User: I'd like to understand which surface of gluconokinase, from Paracoccaceae, this minibinder covers, and which changes to the binder suit that surface. The target, which may be one domain of the full protein, is: MQNVTNPSNLCVLVMGPSGVGKSTFAQALANALNANFIEGDDYHPPENRAAMSAGQPLTDEMRMPWLNTLANAVKTSGIGRDTVFTCSALKLRYRDLLRIGIGDLQLLCLSAPRDLIRARMNARQHFMPAELLDSQIEALEIPTSEENPIMLDMSQDLDANIRIAISELTRRQD
The starting binder, 77 residues long, is: DEFEDYVLDFLEDWDFDDYTYRLARRGNLYKAYLKREGGTLNFLIKARKEGDRFYVYSISGYDYDTNEFFRKRFKRR

Computed backbone of the complex, before any changes:
């Protein structure tokens, strides 16, 4: 039995329900950190993408292969460079599955009022039905202090949230 | 290291000799990530320190060949 050397690079998971602004925030954060950016939704197999386009919620069984593929991509990206990646990751078990594949994560939990999320989705002409958004919000297991999350209110300005995230991530690297 | 010794005893007691581990800590939360080279089943063990003893309160496992995930929670003994 041996202790493996801890990873040297920062790995940031940007989580929250669809439409909360994960991709925009995470891309801006990755740029500010000079980190790799990985869009978690790009790793869904075709059957998951078809279900999401049809407005159907994904089952846990449909999520597991997706989360495993995503974790492997993030782990590979983390060789020699910091990584910021997106994943709704609404349940603790999904976040722990990602941790098993990747290791410890810096967790940024994005929230916004439901009406703001709906307004942003309508402006992008996204096809997600309101029932699916409601189910995501109800399924959300908000990270507790055990996960040491950085909580970000997406009703605030993007630049302000980026500054908060960088400040907290920097403080934690001590 | 106290937590490392605890993890090594745990691995020996459960015949996990082929597993390597990586440890993490934040405050009173201690984690051990277990993986086996060539294996498909990996684990995350979560423990807290109370006094001078460690108590495992969660073991999660994922087998990436079968895509099966489990989590077992434990009450403090």
């Amino acid at each position: 039995m041996q202790n493996v050397t801890n990873p040297s690079n920062l790995c940031v998971l940007v989580m929250g329900p669809s439409g909360v602004g994960k991709s925009t925030f995470a891309q801006a954060l990755a740029n500010a950190l000079n980190a790799n950016f990985i869009e978690g939704d790009d790793y869904h197999p075709p059957e998951n993408r078809a279900a999401m386009s049809a407005g159907q919620p994904l089952t846990d069984e449909m999520r597991m292969p997706w989360l495993n593929t995503l974790a492997n991509a993030v782990k590979t990206s983390g060789i020699g460079r910091d990584t910021v990646f997106t994943c709704s990751a609404l349940k603790l078990r999904y976040r722990d599955l990602l941790r098993i594949g990747i290791g410890d994560l810096q967790l940024l939990c994005l929230s916004a009022p439901r009406d703001l999320i709906r307004a942003r989705m309508n402006a992008r002409q996204h096809f997600m039905p309101a029932e699916l958004l409601d189910s995501q919000i109800e399924a959300l297991e908000i990270p507790t202090s055990e996960e040491n999350p950085i909580m970000l209110d997406m009703s605030q300005d993007l630049d302000a949230n980026i500054r908060i995230a960088i400040s907290e991530l920097t403080r934690r690297q001590d | 290291d106290e937590f490392e010794d605890y993890v090594l005893d745990f691995l020996e007691d459960w015949d996990f000799d082929d597993y390597t581990y990586r440890l993490a800590r934040r405050g009173n939360l201690y984690k051990a990530y277990l993986k086996r080279e060539g294996g498909t089943l990996n684990f995350l063990i979560k423990a807290r320190k109370e006094g001078d003893r460690f108590y495992v309160y969660s073991i999660s496992g994922y087998d990436y060949d079968t895509n099966e995930f489990f989590r077992k929670r434990f009450k403090r003994r």
What does the binder touch before anything is changed?

Reply: It covers a patch built mostly from target helices, with the target's first few residues along one edge. The helical part includes the target's Met64, Pro65, Asn68, Arg93, Asp96, Leu97, Arg99 and Ile100, and Glu146 lies nearby, with Asn148 in the loop after it. The patch mixes greasy side chains with charges of both signs. The binder meets it mainly with its strands. Tyr33, Leu44, Tyr62 and Phe69 supply much of the bulk, Lys46 forms salt bridges with the target's Asp96 and Glu146, and the backbone of Tyr21 hydrogen-bonds with the target's Gln2 and Val4. Everything here, structures and outcomes alike, is computed rather than measured, so experiments could disagree.

User: Take p.Tyr33Asn. Tyr33 is on the binder's strand 2. What happens?

Reply: The changed design is predicted to bind far worse, so the starting design remains the best design so far. Tyr33 lies against the target's Arg99, Gly103 and Asp104 and hydrogen-bonds to Asp104. With asparagine, the model finds no placement it trusts, so there are no new contacts to read. A likely reason is lost bulk: asparagine is polar too, but much smaller and without a ring.

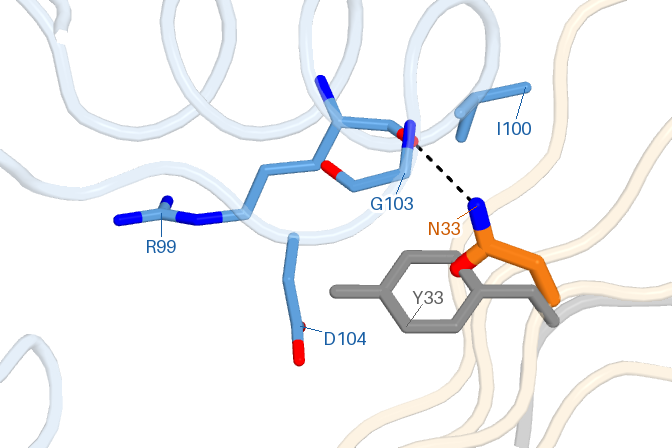
Close-up of p.Tyr33Asn, with the old side chain in gray, the new one in orange and the target's Arg99, Ile100, Gly103 and Asp104 in blue. Only one of the repeated predictions is pictured each time, with dashes for its possible hydrogen bonds; the text counts only contacts that most of the models share.

User: The next step is p.Arg26His, on strand 1, near the target's Glu146 and Asn148.

Reply: By the model, this one is more likely to bind, and it becomes the best design so far. Arg26 hydrogen-bonds to the backbone of the target's Ser145 and Glu146 and rests against Asn148. His26 gives up those backbone bonds, keeps the contact with Asn148 and adds a hydrogen bond to it. Nearby, the binder's Ala24 now touches the target's Asp104. Histidine is smaller than arginine and can still hydrogen-bond, which may suit this spot, though the contacts alone don't show why the exchange pays.

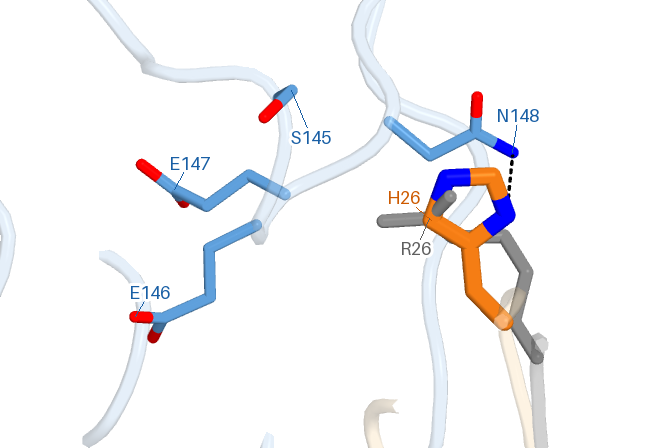
Close-up of p.Arg26His, with the target's Ser145, Glu146, Glu147 and Asn148.

User: Now three changes at once, p.Ala24Ser/Leu29Phe/Phe69Tyr. Positions 24, 29 and 69 are on strands 1, 2 and 5.

Reply: The modelled interaction gets stronger, and all three changes are carried forward. Ser24 makes only slight contact with the target's Asp104, where Ala24 sat more firmly. Phe29 covers the target's Glu146, as Leu29 does. Tyr69 keeps its contact with the target's Arg93 but loses those with Met64 and Leu97. Elsewhere, the binder's Lys31 trades a salt bridge with Asp104 for a hydrogen bond to the backbone of Glu146, Tyr57 hydrogen-bonds to Glu146, and the backbone of Asp17 bonds with that of Met1. These new polar contacts may account for the gain, but since the changes come together, none can be credited alone.

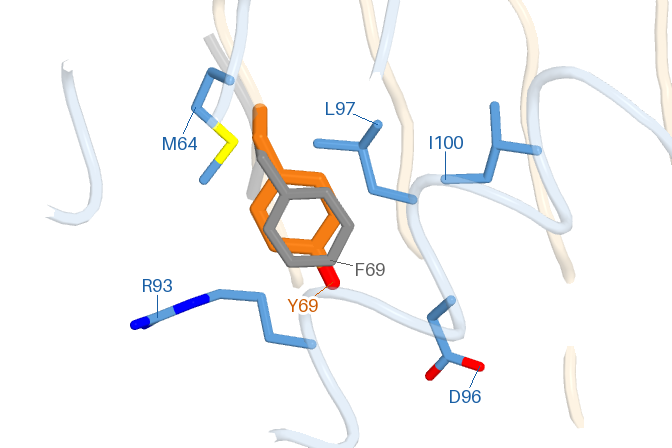
Close-up of p.Phe69Tyr, with the target's Met64, Arg93, Asp96, Leu97 and Ile100.

User: What about p.Ser58Lys, on strand 4?

Reply: This is a much poorer predicted binder, and the best design so far stays as it is. Ser58 has no steady contact with the target, and the model can't place Lys58 with any confidence. Lysine is longer and positively charged, but with no contact before and no reliable one after, the interface doesn't explain so large a loss.

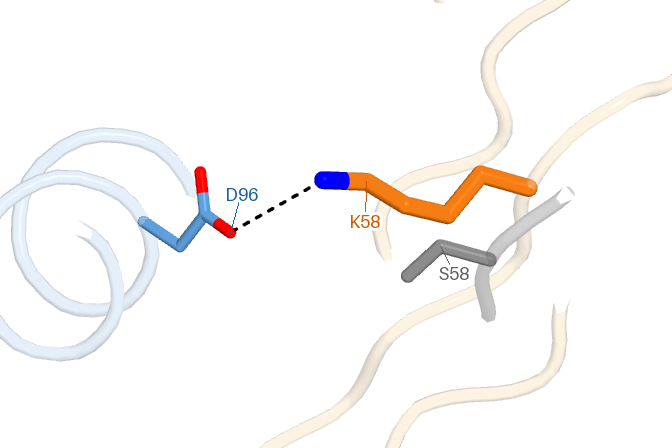
Close-up of p.Ser58Lys, with the target's Asp96.

User: Let me return to p.Tyr33Asn, this time on the updated design, which carries His26, Ser24, Phe29 and Tyr69.

Reply: It is again expected to be a far weaker binder, and it is set aside. Tyr33 still touches the target's Arg99, Gly103 and Asp104 and still hydrogen-bonds to Asp104, while Asn33 again has no dependable position. The improved surroundings don't rescue it, which fits the idea that this position needs more bulk than asparagine offers.

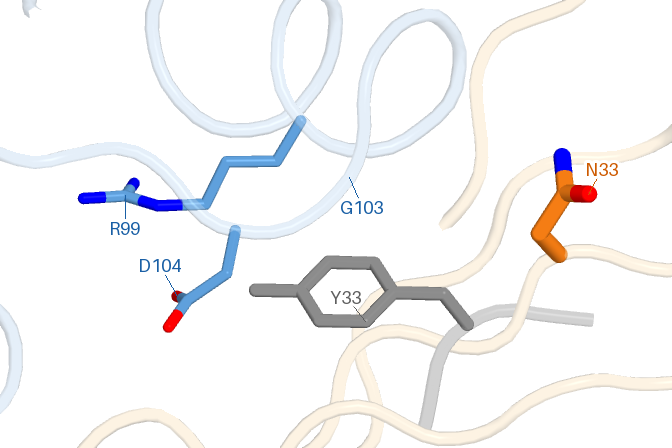
Close-up of p.Tyr33Asn laid onto the earlier design's pose, with the target's Arg99, Gly103 and Asp104.

User: Then p.Tyr69Lys, on strand 5, beside the target's Arg93?

Reply: The model rates it much less likely to bind, so Tyr69 stays. Tyr69 lies against Arg93, a contact a flat aromatic ring can make well. Lys69 has no ring and would bring a second positive charge close to that arginine. The loss of the ring, the repulsion or both may be to blame. The model settles on no pose for the lysine.

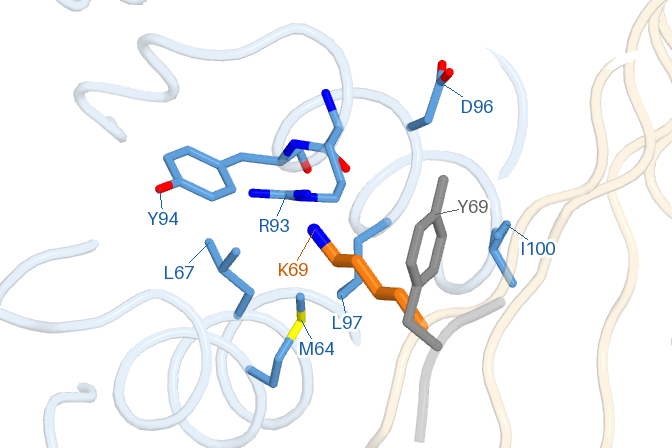
Close-up of p.Tyr69Lys laid onto the earlier design's pose, with the target's Met64, Leu67, Arg93, Tyr94, Asp96, Leu97 and Ile100.

User: And p.Phe29His, on strand 2, over the target's Glu146?

Reply: The modelled interaction gets weaker, though not drastically, and Phe29 is kept. His29 still covers Glu146, so the direct contact survives. The losses are around it: the hydrogen bonds from Lys31 to the backbone of Glu146 and from Tyr57 to Glu146 both go, as does the backbone bond between the binder's Asp17 and the target's Met1. Histidine is smaller and more polar than phenylalanine, and may hold the neighbouring residues in place less well.

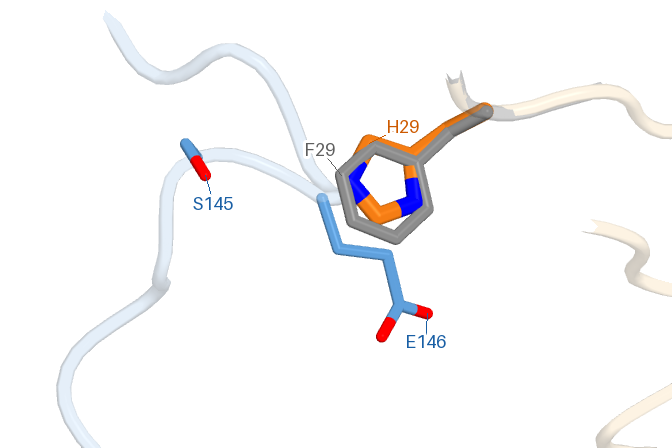
Close-up of p.Phe29His, with the target's Ser145 and Glu146.

User: Next is p.Asn67Leu, on strand 5, at the edge near the target's Pro65.

Reply: It is predicted to bind far worse, and the best design so far is unchanged. Asn67 makes only light contact with the target's Met64, Pro65 and Asn68. Leucine is about the same size but greasy, and no credible pose emerges for it. Losing a polar side chain may matter here, yet contacts this light don't really account for the size of the drop.

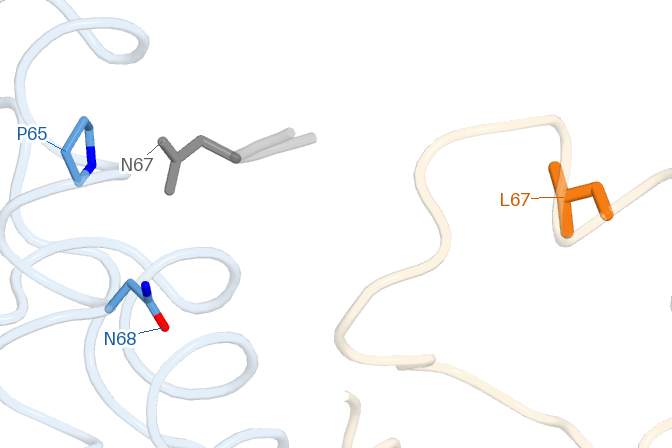
Close-up of p.Asn67Leu laid onto the earlier design's pose, with the target's Pro65 and Asn68.

User: Back at position 33, what does p.Tyr33Arg do? The target has both Arg99 and Asp104 there.

Reply: It makes a much poorer predicted binder, and Tyr33 remains. An arginine could in principle pair with Asp104, but it would also set a positive charge near Arg99. That repulsion, along with the loss of the ring, is a plausible reason. Arg33 has no reliable pose, so whether it ever reaches Asp104 is unknown.

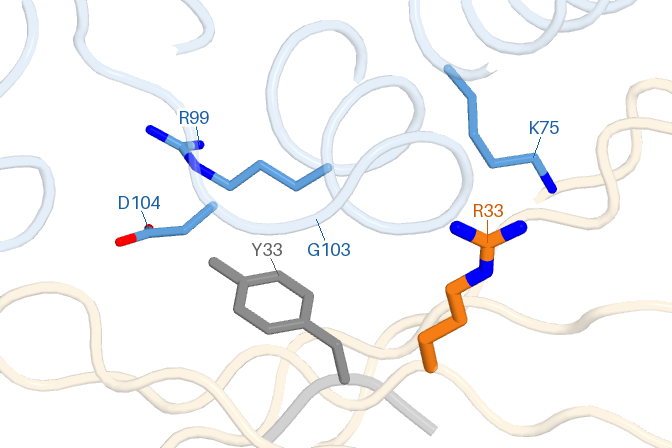
Close-up of p.Tyr33Arg laid onto the earlier design's pose, with the target's Lys75, Arg99, Gly103 and Asp104.

User: How about p.Ser60Glu, on strand 4, where the serine just grazes the target's Ile100?

Reply: This version is expected to be a weaker binder, and it isn't carried forward. Glu60 does gain contact, but with the target's Asp96, which is also negative. Repulsion between the two probably costs more than the contact returns. The design also loses the touch between the binder's Tyr64 and the target's Asn68, and the backbone bond between Asp17 and Met1.

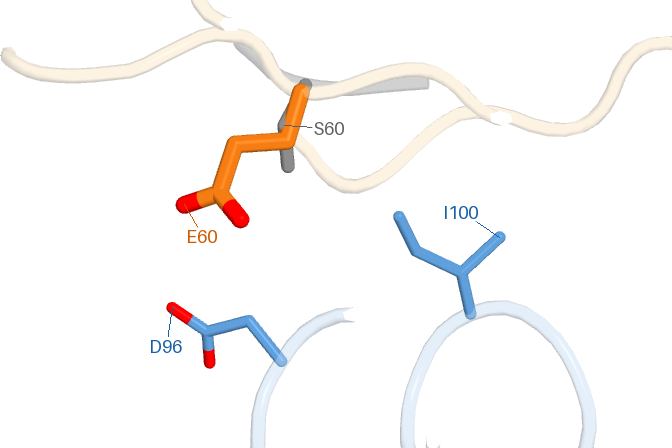
Close-up of p.Ser60Glu, with the target's Asp96 and Ile100.

User: Another triple is p.Leu8His/Tyr21Gly/Leu44Phe, on helix 1, strand 1 and strand 3.

Reply: By the model, this trio is much less likely to bind, and all three changes are dropped. Leu8 rests on the target's Met1. Tyr21 covers Gln2 and Asn3, while its backbone bonds with Gln2 and Val4. Leu44 sits against Asp96 and Ile100. None of the replacements is placed with confidence. Glycine removes a whole side chain and histidine is a more polar partner for Met1, so either could hurt, but the trio can't show which change does the damage.

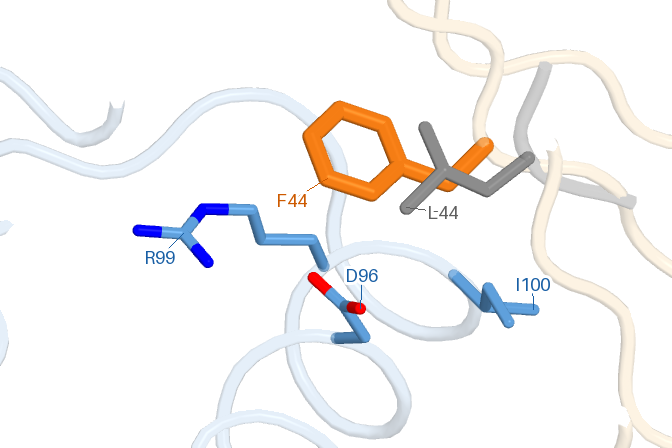
Close-up of p.Leu44Phe, with the target's Asp96, Arg99 and Ile100.

User: And p.Tyr62Asp, on strand 4, facing the target's Asn68, Leu97 and Ile100?

Reply: The modelled interaction becomes far weaker, so Tyr62 stays. Its ring covers Asn68, Leu97 and Ile100, two of them greasy. Aspartate is small and charged, a poor match for such a surface, which probably explains the result. The model offers no trustworthy pose for it.

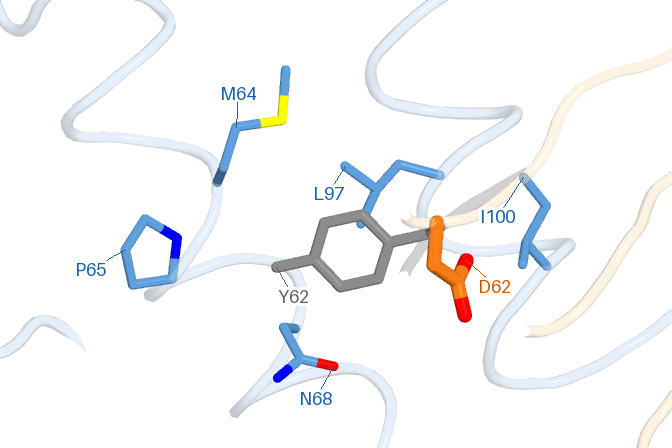
Close-up of p.Tyr62Asp laid onto the earlier design's pose, with the target's Met64, Pro65, Asn68, Leu97 and Ile100.

User: Position 69 sits by Arg93, so what does a negative charge do there, in p.Tyr69Asp?

Reply: It is predicted to bind much worse, and the best design so far stands. On charge alone, aspartate ought to suit Arg93 better than lysine does, yet both fail. What they share is the missing aromatic ring, so the ring's broad contact seems to matter more here than the sign of the charge. Asp69, too, lacks a settled position.

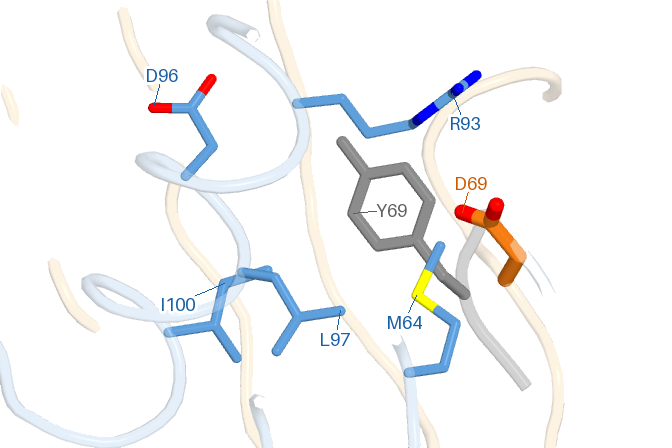
Close-up of p.Tyr69Asp laid onto the earlier design's pose, with the target's Met64, Arg93, Asp96, Leu97 and Ile100.

User: Now a greasy side chain at position 33, with p.Tyr33Leu.

Reply: The predicted binding is about the same, and with no gain to show, the change isn't adopted. Leu33 loses the hydrogen bond to the target's Asp104 and the contacts with Arg99, Gly103 and Asp104, but it settles against Ile100 instead. That greasy contact may make up for what is lost. It also suggests that the hydrogen bond to Asp104 isn't essential.

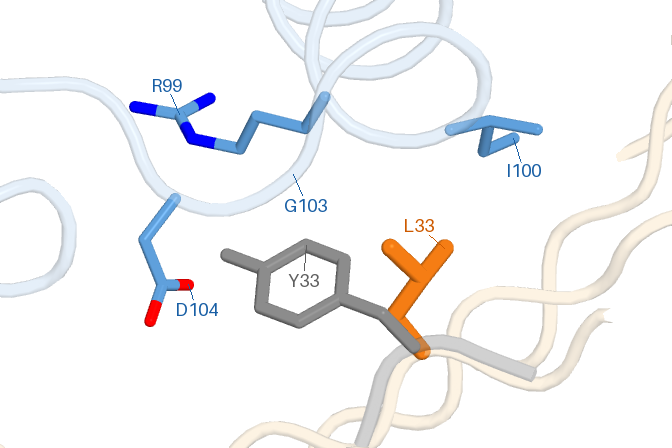
Close-up of p.Tyr33Leu, with the target's Arg99, Ile100, Gly103 and Asp104.

User: Then p.Tyr33Trp/Ser60His/Tyr62Arg, on strands 2, 4 and 4?

Reply: The combination is a far poorer predicted binder, and none of it is kept. Tyr33 and Tyr62 both make broad contacts, while Ser60 only grazes Ile100, and the model places none of the three replacements reliably. Arginine in place of Tyr62 would put a charge against Leu97 and Ile100, a plausible weakness, but the changes aren't separated. In particular, this doesn't show that tryptophan fails at position 33.

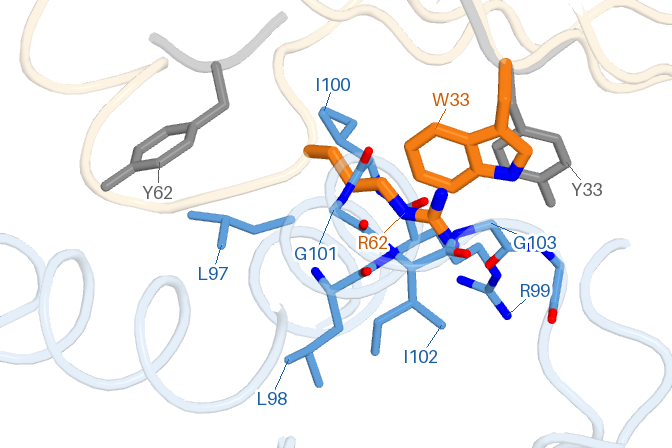
Close-up of p.Tyr62Arg and p.Tyr33Trp laid onto the earlier design's pose, with the target's Leu97, Leu98, Arg99, Ile100, Gly101, Ile102, Gly103 and Asp104.

User: What about p.Leu23Thr, on strand 1, where the leucine lightly touches the target's Asn3?

Reply: The model expects a stronger binder, and Thr23 is carried forward. Thr23 itself has no steady contact with the target, so any benefit must be indirect. Around it, the binder's Glu4 gains a hydrogen bond to Asn3, and Tyr19 and Tyr21 now touch Met1, while Lys31 loses its bond to the backbone of Glu146. Threonine is generally at home in strands, which may help, but the contacts don't prove it.

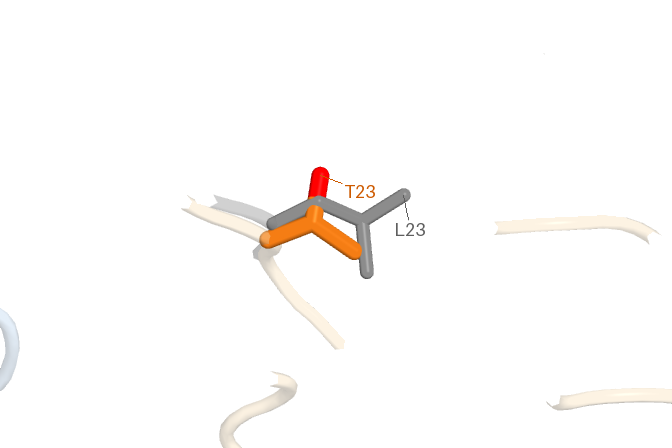
Close-up of p.Leu23Thr, where no target residue is close enough to be drawn.

User: So which design comes out on top overall?

Reply: The one that now carries Thr23, along with Ser24, His26, Phe29 and Tyr69. It is predicted to bind far better than the starting design, and its modelled interface is confident. Ser24 now hydrogen-bonds to the target's Asp104, and Tyr57 to Glu146. Its sequence is: DEFEDYVLDFLEDWDFDDYTYRTSRHGNFYKAYLKREGGTLNFLIKARKEGDRFYVYSISGYDYDTNEYFRKRFKRR

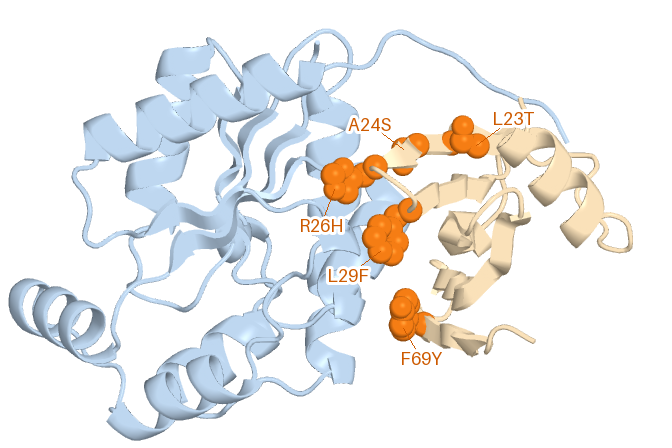
The whole final complex, with the target in pale blue, the binder in pale orange and the side chains that differ from the start as orange spheres.

User: What, then, does this target want from a binder?

Reply: The predictions favor broad, mostly uncharged side chains over the helical patch. At position 69, keep an aromatic ring against the target's Arg93 and avoid both lysine and aspartate. At position 62, keep tyrosine over Leu97 and Ile100 and avoid aspartate; arginine is doubtful, having been tried only in company. Position 33 accepts tyrosine or leucine about equally, but not asparagine or arginine, and tryptophan remains unresolved.

Near Glu146 and Asn148, histidine is favored over arginine at position 26. Phenylalanine is favored over histidine at position 29, though its edge over leucine is unproven because that change came with two others. At position 60, small, neutral serine beats glutamate, which crowds the negative Asp96. Serine at 58 and asparagine at 67 are best left alone, since lysine and leucine there do badly for reasons the contacts don't reveal.

Along the target's first residues, threonine at position 23 is favored, apparently through its neighbours. Leu8, Tyr21 and Leu44 all make contacts worth keeping, but their replacements were only tried together, so how much each one matters is still open.